# Side-chain substitutions at an antibody–rubredoxin interface

The antibody Fv studied here covers a patch of bacterial rubredoxin made of a short stretch of strand and the loops around it. This surface combines exposed backbone, hydrophobic side chains and several basic residues.

Target sequence: MAHPEEMYRCQTVNCGYVYDPDRGDRKGKIPKGTAFEDLPDDWKCPICGASKKAFRPLAGPGSVG

Starting design: VH: EVKLDETGGGLVQPGRPMKLSCVASGFTFDDGNFNWVRQSPEKGLEWVAQILIFGVISETYYSDSVKGRFTISRDDSKSSVYLQMNNLRAEDMGIYYCTSLQQGIMYWGQGTLVTVSA VL: DVVMTQTPLSLPVSLGDQASISCRSSQSLYDDDDGHLLHWYLQKPGQSPKLLIYKAKDRGSGVPDRFSGSGSGTDFTLKISRVEAEDLGVYFCSQADDDSMTFGGGTKLEIK

Predicted starting complex, target first:
């Protein structure tokens, strides 16, 4: 599991998805080790389909909780 | 290919426990958003509990009407989500649906009936 | 908690009629990133609810184009342009916030 500053939570209500670089996104064909910032601009949340702009880091600057 | 199958409902006396199971086909349990929602004639559809899954970590949430009595959990080896219901009341009676959000779509199982009667 | 109010509770129709169902929320369902987080479900007799419209306007997979959703903020409408027998059942609107999910009380679409 990556550090909280490297993990991002989807802020869409009732979604709750967390992107963890250590796991990538297998269904979206994102390999392990891919930083959130390096995800393609058209990448979507696997749970709710929201864009990257709906995400905030779990900790550090820009986090919301 | 996503499928949710609930089991475990039946007749139970007030104050007794019951455990519901939901088998989730087409999931790897790497990430998940699962809920239990119940339906009764008196209250309609009522959200009961949610489990958010990311890796080995779970986050759980409960409606105020069941908090402290119900526990939602997961068993990855059986691709299952459970609802342990303790101290059941007449107000808990209804059809219980397992639901899951995936790729923007909320999937519903077929439901399992819980009857609470003396 | 967000309260969802549906009207009418019962909507008798003849086949081929247009039908309109209203859902009102106690607070705005608009999200800056995702638009309106209001969903519609249809529960046919003896079945579980099935997604019909998501995010107020978007039809779910396999949903005919005679179904349309509209509205914004706190006021939302589901329209059926030509009611067919397979459309009969109970329609629910729903929303979810960070801590809970709530549903409207339902609108029964039935033959008059």
């Amino acid at each position: 599991m990556a550090h909280p500053e490297e993990m991002y939570r989807c802020q869409t209500v009732n979604c709750g998805y967390v992107y963890d670089p250590d796991r990538g996104d297998r269904k979206g064909k994102i390999p392990k080790g891919t930083a959130f910032e390096d995800l393609p601009d058209d990448w979507k949340c696997p749970i709710c389909g929201a864009s990257k702009k709906a995400f905030r880091p779990l900790a550090g600057p820009g986090s919301v909780g | 290919e996503v499928k949710l199958d609930e089991t475990g409902g039946g007749l139970v006396q007030p104050g007794r426990p019951m455990k519901l199971s939901c088998v989730a086909s087409g999931f790897t349990f790497d990430d998940g958003n699962f809920n239990w929602v119940r339906q009764s004639p008196e209250k309609g559809l009522e959200w009961v509990a949610q489990i958010l899954i990311f890796g080995v970590i779970s986050e759980t949430y409960y409606s105020d009407s069941v908090k402290g009595r119900f526990t939602i959990s997961r068993d990855d080896s059986k691709s299952s989500v459970y609802l342990q219901m303790n101290n059941l009341r007449a107000e808990d009676m209804g059809i219980y649906y397992c639901t899951s959000l995936q790729q923007g779509i909320m999937y519903w199982g077929q439901g399992t009936l819980v009857t609470v009667s003396a | 908690d967000v309260v969802m109010t549906q009207t009418p509770l019962s909507l008798p129709v003849s086949l081929g009629d247009q039908a309109s169902i209203s859902c009102r929320s106690s607070q705005s369902l608009y999200d800056d990133d995702d638009g309106h987080l209001l969903h519609w479900y249809l529960q046919k007799p003896g079945q579980s609810p099935k997604l019909l419209i998501y995010k107020a306007k978007d039809r779910g997979s396999g949903v005919p184009d005679r179904f349309s959703g509209s509205g914004s903020g706190t006021d939302f409408t589901l329209k059926i342009s030509r009611v067919e027998a397979e459309d009969l059942g109970v329609y629910f609107c729903s929303q979810a916030d960070d801590d809970s999910m709530t549903f409207g009380g339902g609108t029964k679409l039935e033959i008059k």

Residues are numbered sequentially along each chain rather than by an antibody scheme. All structures are computed, and every statement about binding is a prediction drawn from a modeled interface, not a measurement.

At the start, heavy-chain Asp31 and Glu59 form salt bridges with target Arg23 and Arg9. Heavy-chain CDR-H2 lies against target Met1, Gly16 and Val18, while CDR-H3 meets the target loop from Pro46 to Cys48. The light chain touches target Val13 and Asn14. Each candidate is made from, and compared with, the best design so far, called the parent.

## 1. Heavy-chain Glu59Tyr/Gln103Asn

With heavy-chain Glu59Tyr/Gln103Asn, predicted binding suffers greatly. In the parent, Glu59 in CDR-H2 pairs with target Arg9, and Gln103 in CDR-H3 bonds backbone to backbone with target Pro46 and Ile47. The candidate yields no reliable pose. Tyrosine cannot keep the salt bridge, but the two substitutions cannot be judged separately here.

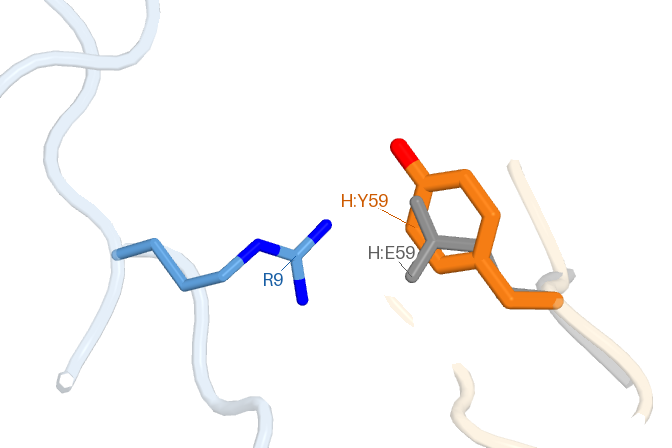
Heavy-chain Glu59Tyr near target Arg9, overlaid on the parent's pose, with the old side chain gray, the new one orange and target residues blue. These views use one predicted model apiece and draw its polar contacts as dashes; a bond that most other predictions lack is treated as absent in the text.

## 2. Heavy-chain Glu59Ile

Heavy-chain Glu59Ile can be regarded as a large downgrade to predicted binding. The model again fails to place the binder with confidence, this time after a lone substitution. Isoleucine offers target Arg9 neither charge nor hydrogen bonding, which suggests that the salt bridge helps anchor the complex.

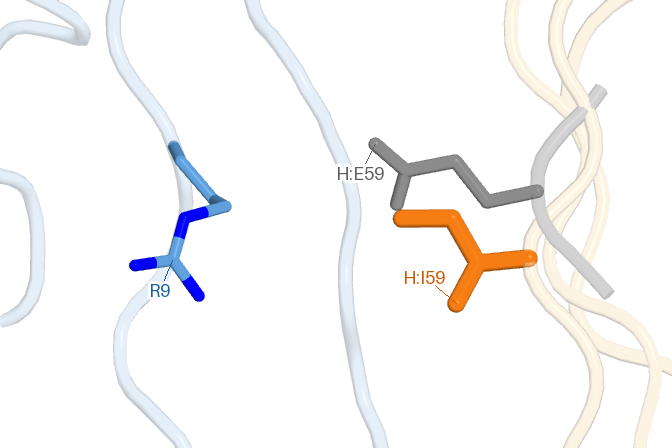
Heavy-chain Glu59Ile beside target Arg9.

## 3. Heavy-chain Asn33Trp

Were the binder to take on heavy-chain Asn33Trp, the expected result would be a severe loss of binding. Asn33, in CDR-H1, hydrogen-bonds to the backbone of target Asn14 and Cys15. No dependable complex emerges with tryptophan, whose indole ring is probably too bulky so close to the target's main chain.

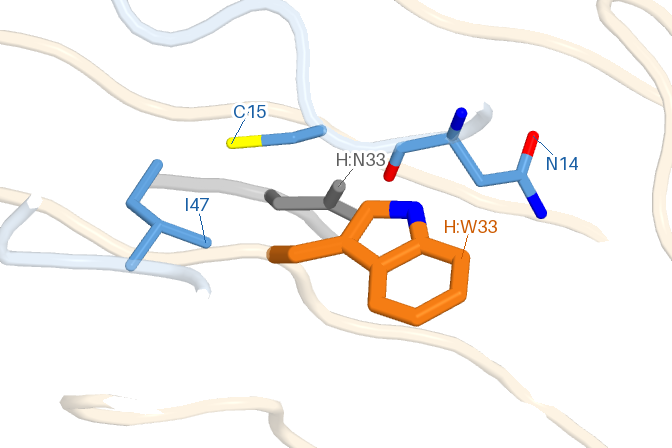
Heavy-chain Asn33Trp with target Asn14, Cys15 and Ile47.

## 4. Heavy-chain Asp30Lys/light-chain Asp34Leu

Against the target, the heavy-chain Asp30Lys/light-chain Asp34Leu candidate is predicted to perform about on par with the parent. Heavy-chain position 30 loses its backbone hydrogen bond to target Arg23 and now only grazes that residue. In CDR-L1, Leu34 rests against target Thr12 and Ala50, where aspartate merely brushed Thr12. Light-chain Asp33 gains hydrogen bonding to target Ser51, while light-chain Leu37 leaves target Val13. Gains and losses may cancel, and the parent is retained.

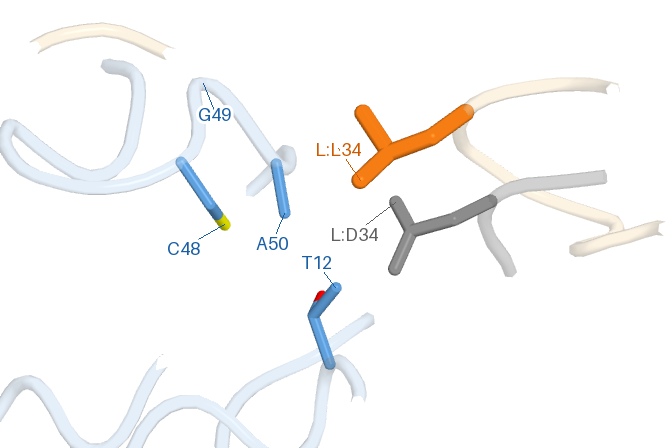
Light-chain Asp34Leu with target Thr12, Cys48, Gly49 and Ala50.

## 5. Heavy-chain Asn33Leu/light-chain Leu37Tyr

For heavy-chain Asn33Leu/light-chain Leu37Tyr, predicted binding improves relative to the parent. Heavy-chain position 33 trades its hydrogen bonding with target Asn14 and Cys15 for hydrophobic contact with target Ile47, a natural partner for leucine. In CDR-L1, Tyr37 lies against target Val13, as leucine did. Target Lys27 also acquires hydrogen bonds to the backbone of heavy-chain Asp31 and to heavy-chain Gln102. Neither substitution can be credited alone, and both are carried forward in the new parent.

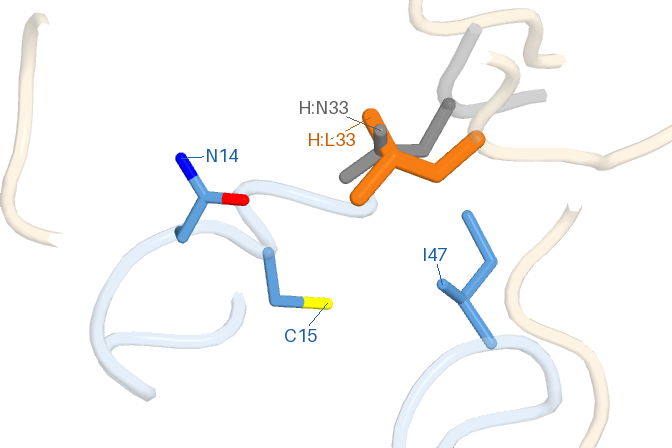
Heavy-chain Asn33Leu with target Asn14, Cys15 and Ile47.

## 6. Heavy-chain Gly55Lys

As for heavy-chain Gly55Lys, predicted binding suffers badly. Gly55, in CDR-H2, sits at the very edge of target Arg23, and the lysine candidate finds no convincing pose. A positive charge near that arginine may be repelled, or the loop may need a backbone conformation that favors glycine.

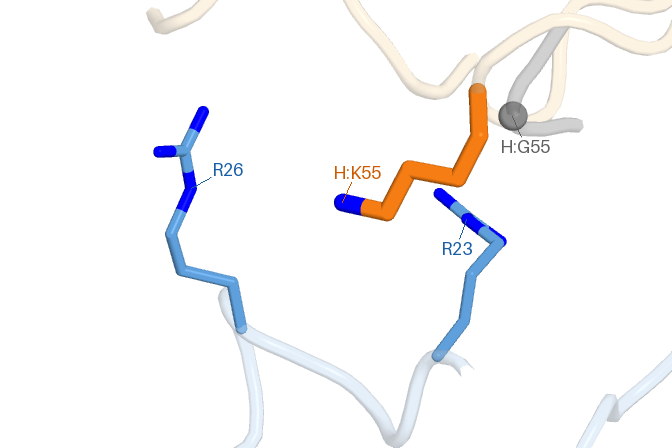
Heavy-chain Gly55Lys, overlaid on the parent's pose, with target Arg23 and Arg26.

## 7. Heavy-chain Leu52Met

Heavy-chain Leu52Met amounts to a large downgrade in modeled binding. Leu52, in CDR-H2, rests on target Gly16, and methionine keeps this contact while reaching target Tyr17 too. However, heavy-chain Asp30 loses the salt bridge it makes to target Arg26 in the parent, and heavy-chain Asp31 loses its backbone bond to target Lys27. The longer side chain may shift the binder enough to pull CDR-H1 from these basic residues.

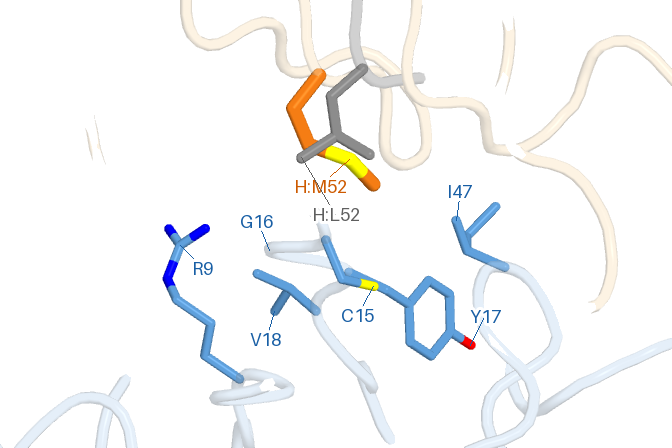
Heavy-chain Leu52Met with target Arg9, Gly16, Tyr17, Val18 and their neighbors.

## 8. Light-chain Tyr37Arg

Adopting light-chain Tyr37Arg would bring a predicted loss of binding. Arginine still lies against target Val13, but the salt bridge between heavy-chain Asp30 and target Arg26 disappears. A charged group plausibly suits the valine less well than an aromatic ring does, although the local contact does not explain the loss elsewhere.

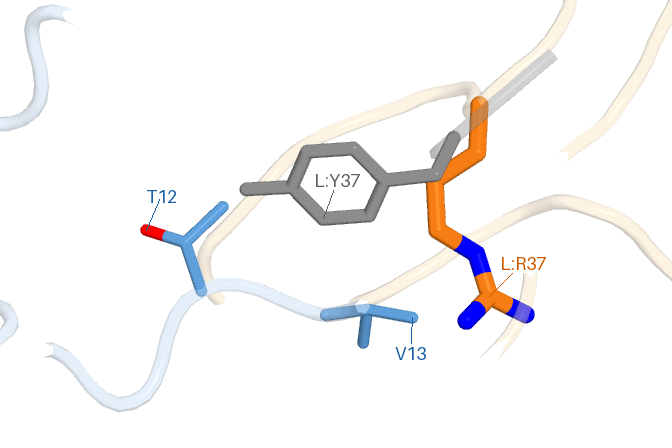
Light-chain Tyr37Arg with target Thr12 and Val13.

## 9. Heavy-chain Asp31Asn/Glu59Asp

The heavy-chain Asp31Asn/Glu59Asp candidate is predicted to perform far worse than the parent, and its placement is uncertain. Asp31 normally lies against target Tyr17, pairs with Arg23 and bonds through its backbone to Lys27, despite the like charge of target Asp25 nearby. Asparagine removes the charge at position 31, while aspartate at 59 has less reach toward target Arg9. Either conservative substitution could be responsible.

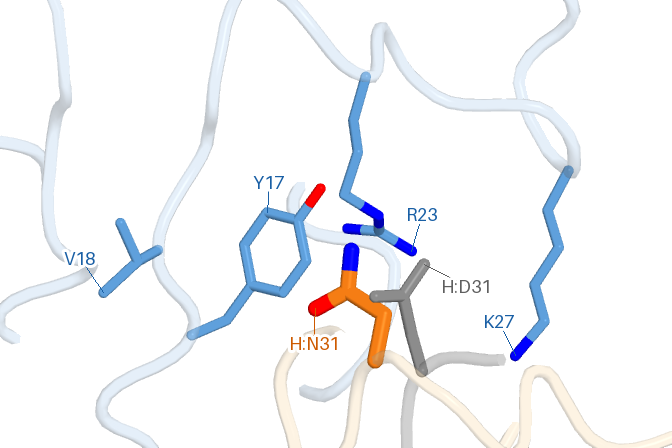
Heavy-chain Asp31Asn, overlaid on the parent's pose, with target Tyr17, Val18, Arg23 and Lys27.

## 10. Heavy-chain Gly32Ala/Gly104Arg

With heavy-chain Gly32Ala/Gly104Arg, predicted binding deteriorates sharply. Both glycines adjoin target Ile47: Gly32 in CDR-H1 just reaches it, and Gly104 in CDR-H3 bonds to it backbone to backbone. No trustworthy pose remains. Such a close approach may leave little room for side chains, though the effect cannot be assigned to either position.

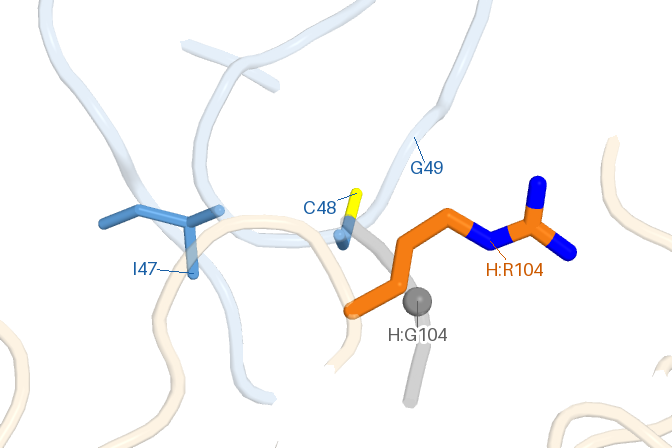
Heavy-chain Gly104Arg with target Ile47, Cys48 and Gly49.

## 11. Light-chain Asp97Tyr

In the case of light-chain Asp97Tyr, predicted binding suffers. Asp97, in CDR-L3, makes a backbone hydrogen bond to target Asn14, whereas tyrosine only skims target Val13 and Asn14. Light-chain Ala96 and Asp98 take up backbone bonds to Asn14, but heavy-chain Gln50 loses its bond to that residue, and heavy-chain Asp31 its bond to target Lys27. The ring appears to rearrange the polar network while adding little packing.

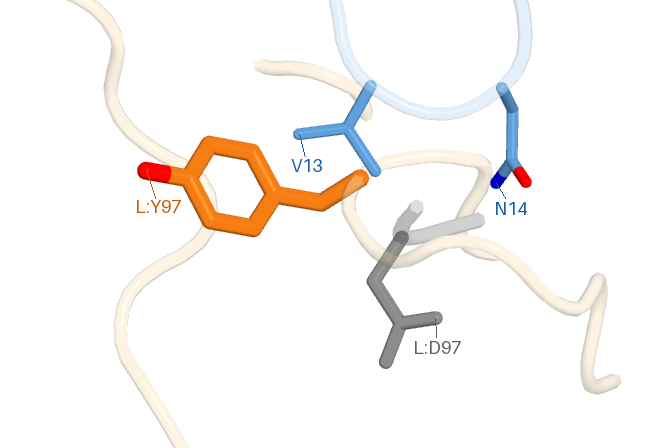
Light-chain Asp97Tyr with target Val13 and Asn14, the parent overlaid on the candidate's pose.

## 12. Heavy-chain Leu33Tyr

Heavy-chain Leu33Tyr counts as a major downgrade to expected binding. The parent's leucine fits against target Ile47, but tyrosine gives no credible complex. Since asparagine and leucine are accommodated here while tryptophan and tyrosine are not, the likely limit is size rather than polarity.

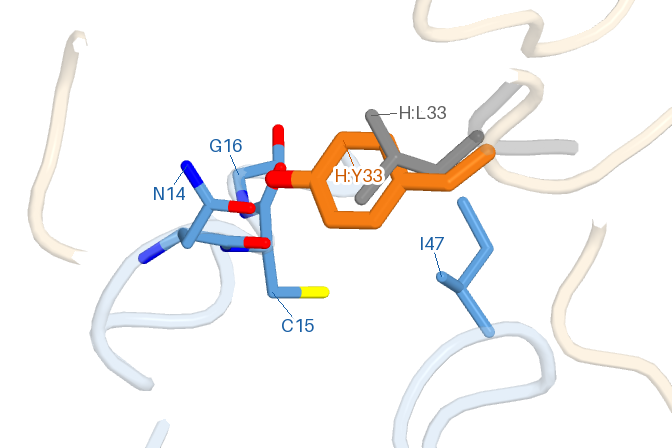
Heavy-chain Leu33Tyr, overlaid on the parent's pose, with target Asn14, Cys15, Gly16 and Ile47.

## 13. Light-chain Ser100Leu

If the binder took on light-chain Ser100Leu, the predicted result would be weaker binding. Both serine and leucine make only marginal contact with target Asn14 from CDR-L3. As in candidate 11, light-chain Ala96 gains a backbone bond to Asn14 while heavy-chain Gln50 loses its own hydrogen bond there. The recurrence suggests that this exchange is unfavorable.

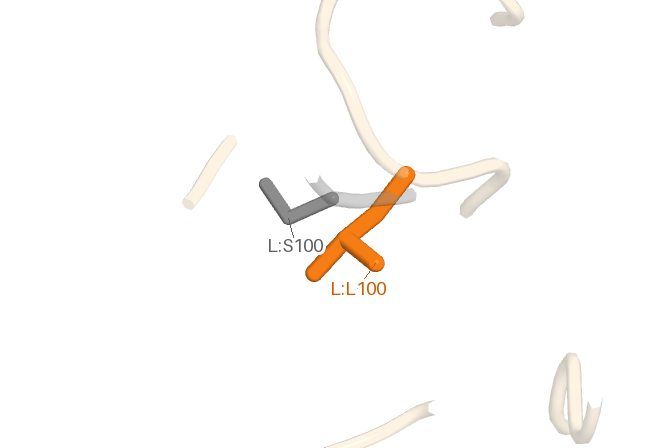
Light-chain Ser100Leu, with no target residue close enough to be drawn.

## 14. Heavy-chain Asp31Leu/light-chain Tyr37Trp

The heavy-chain Asp31Leu/light-chain Tyr37Trp candidate is expected to bind far less well than the parent, and no pose is established. Leucine cannot form the salt bridge to target Arg23, and tryptophan enlarges the ring beside target Val13. The shared loss of charge at position 31 here and in candidate 9 is suggestive, but each includes a second substitution.

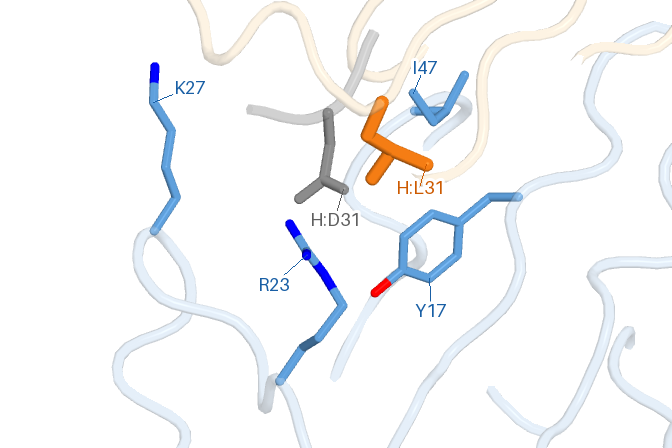
Heavy-chain Asp31Leu with target Tyr17, Arg23, Lys27 and Ile47.

## 15. Light-chain Asp99His

For light-chain Asp99His, predicted binding improves on the parent. Asp99, in CDR-L3, has no persistent target contact, and histidine only brushes target Asn14. Neighboring light-chain Ser100 gains a backbone hydrogen bond to Asn14, while heavy-chain Leu33 loses its packing against target Ile47. The benefit may be indirect, perhaps because removing a charge from a run of aspartates lets the loop settle around Asn14. The substitution is carried forward.

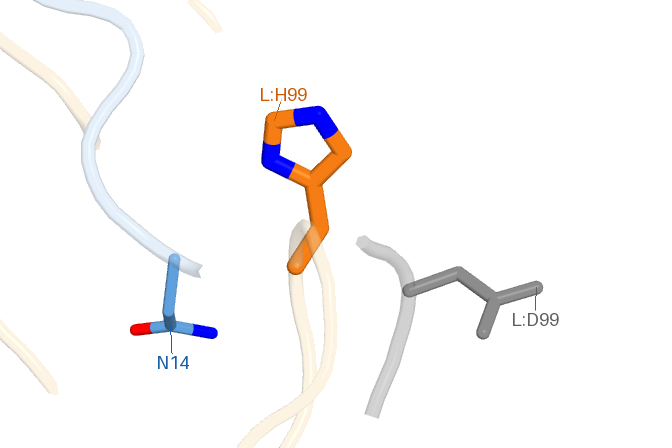
Light-chain Asp99His beside target Asn14.

## The resulting design and what the target favors

The best design is candidate 15, which combines heavy-chain Asn33Leu with light-chain Leu37Tyr/Asp99His. It is predicted to bind far better than the starting design, with moderate confidence in the modeled interface.

Final design: VH: EVKLDETGGGLVQPGRPMKLSCVASGFTFDDGLFNWVRQSPEKGLEWVAQILIFGVISETYYSDSVKGRFTISRDDSKSSVYLQMNNLRAEDMGIYYCTSLQQGIMYWGQGTLVTVSA VL: DVVMTQTPLSLPVSLGDQASISCRSSQSLYDDDDGHYLHWYLQKPGQSPKLLIYKAKDRGSGVPDRFSGSGSGTDFTLKISRVEAEDLGVYFCSQADDHSMTFGGGTKLEIK

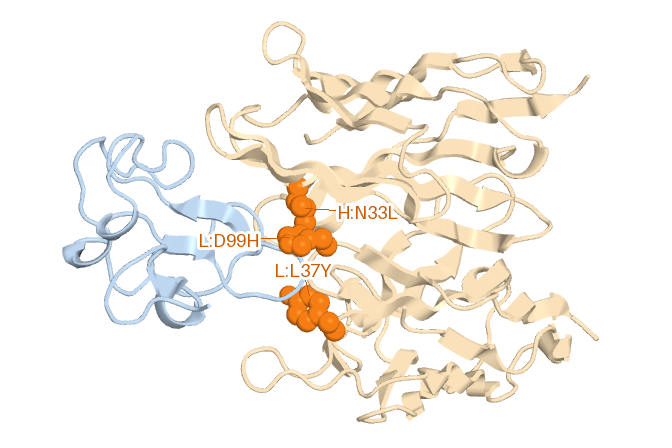
The final complex, with the target pale blue, the binder pale orange and side chains that differ from the start as orange spheres.

The predictions favor acidic side chains facing the target's basic residues: heavy-chain glutamate at 59 for Arg9 and, with less direct evidence, aspartate at 31 for Arg23. They also favor a polar network around target Asn14, supplied by heavy-chain Gln50 and the CDR-L3 backbone, with histidine preferred to aspartate at light-chain 99.

Packing appears to depend on fit. The favored design has leucine at heavy-chain 33, leucine at heavy-chain 52 over target Gly16, and tyrosine at light-chain 37 against target Thr12 and Val13. Heavy-chain Phe54 covers target Tyr17 and Val18, and heavy-chain Leu101 covers Ile47 and Cys48, although neither is varied here. The backbone of heavy-chain Gln103 and Gly104 pairs with the same target loop at Pro46 and Ile47.

The models argue against aromatic rings at heavy-chain 33, methionine at heavy-chain 52, positive charge at heavy-chain 55 or light-chain 37, and bulky replacements at light-chain 97 or 100. They also suggest keeping the glycines beside target Ile47, and avoiding added packing that costs the polar contacts to target Asn14, Arg26 or Lys27.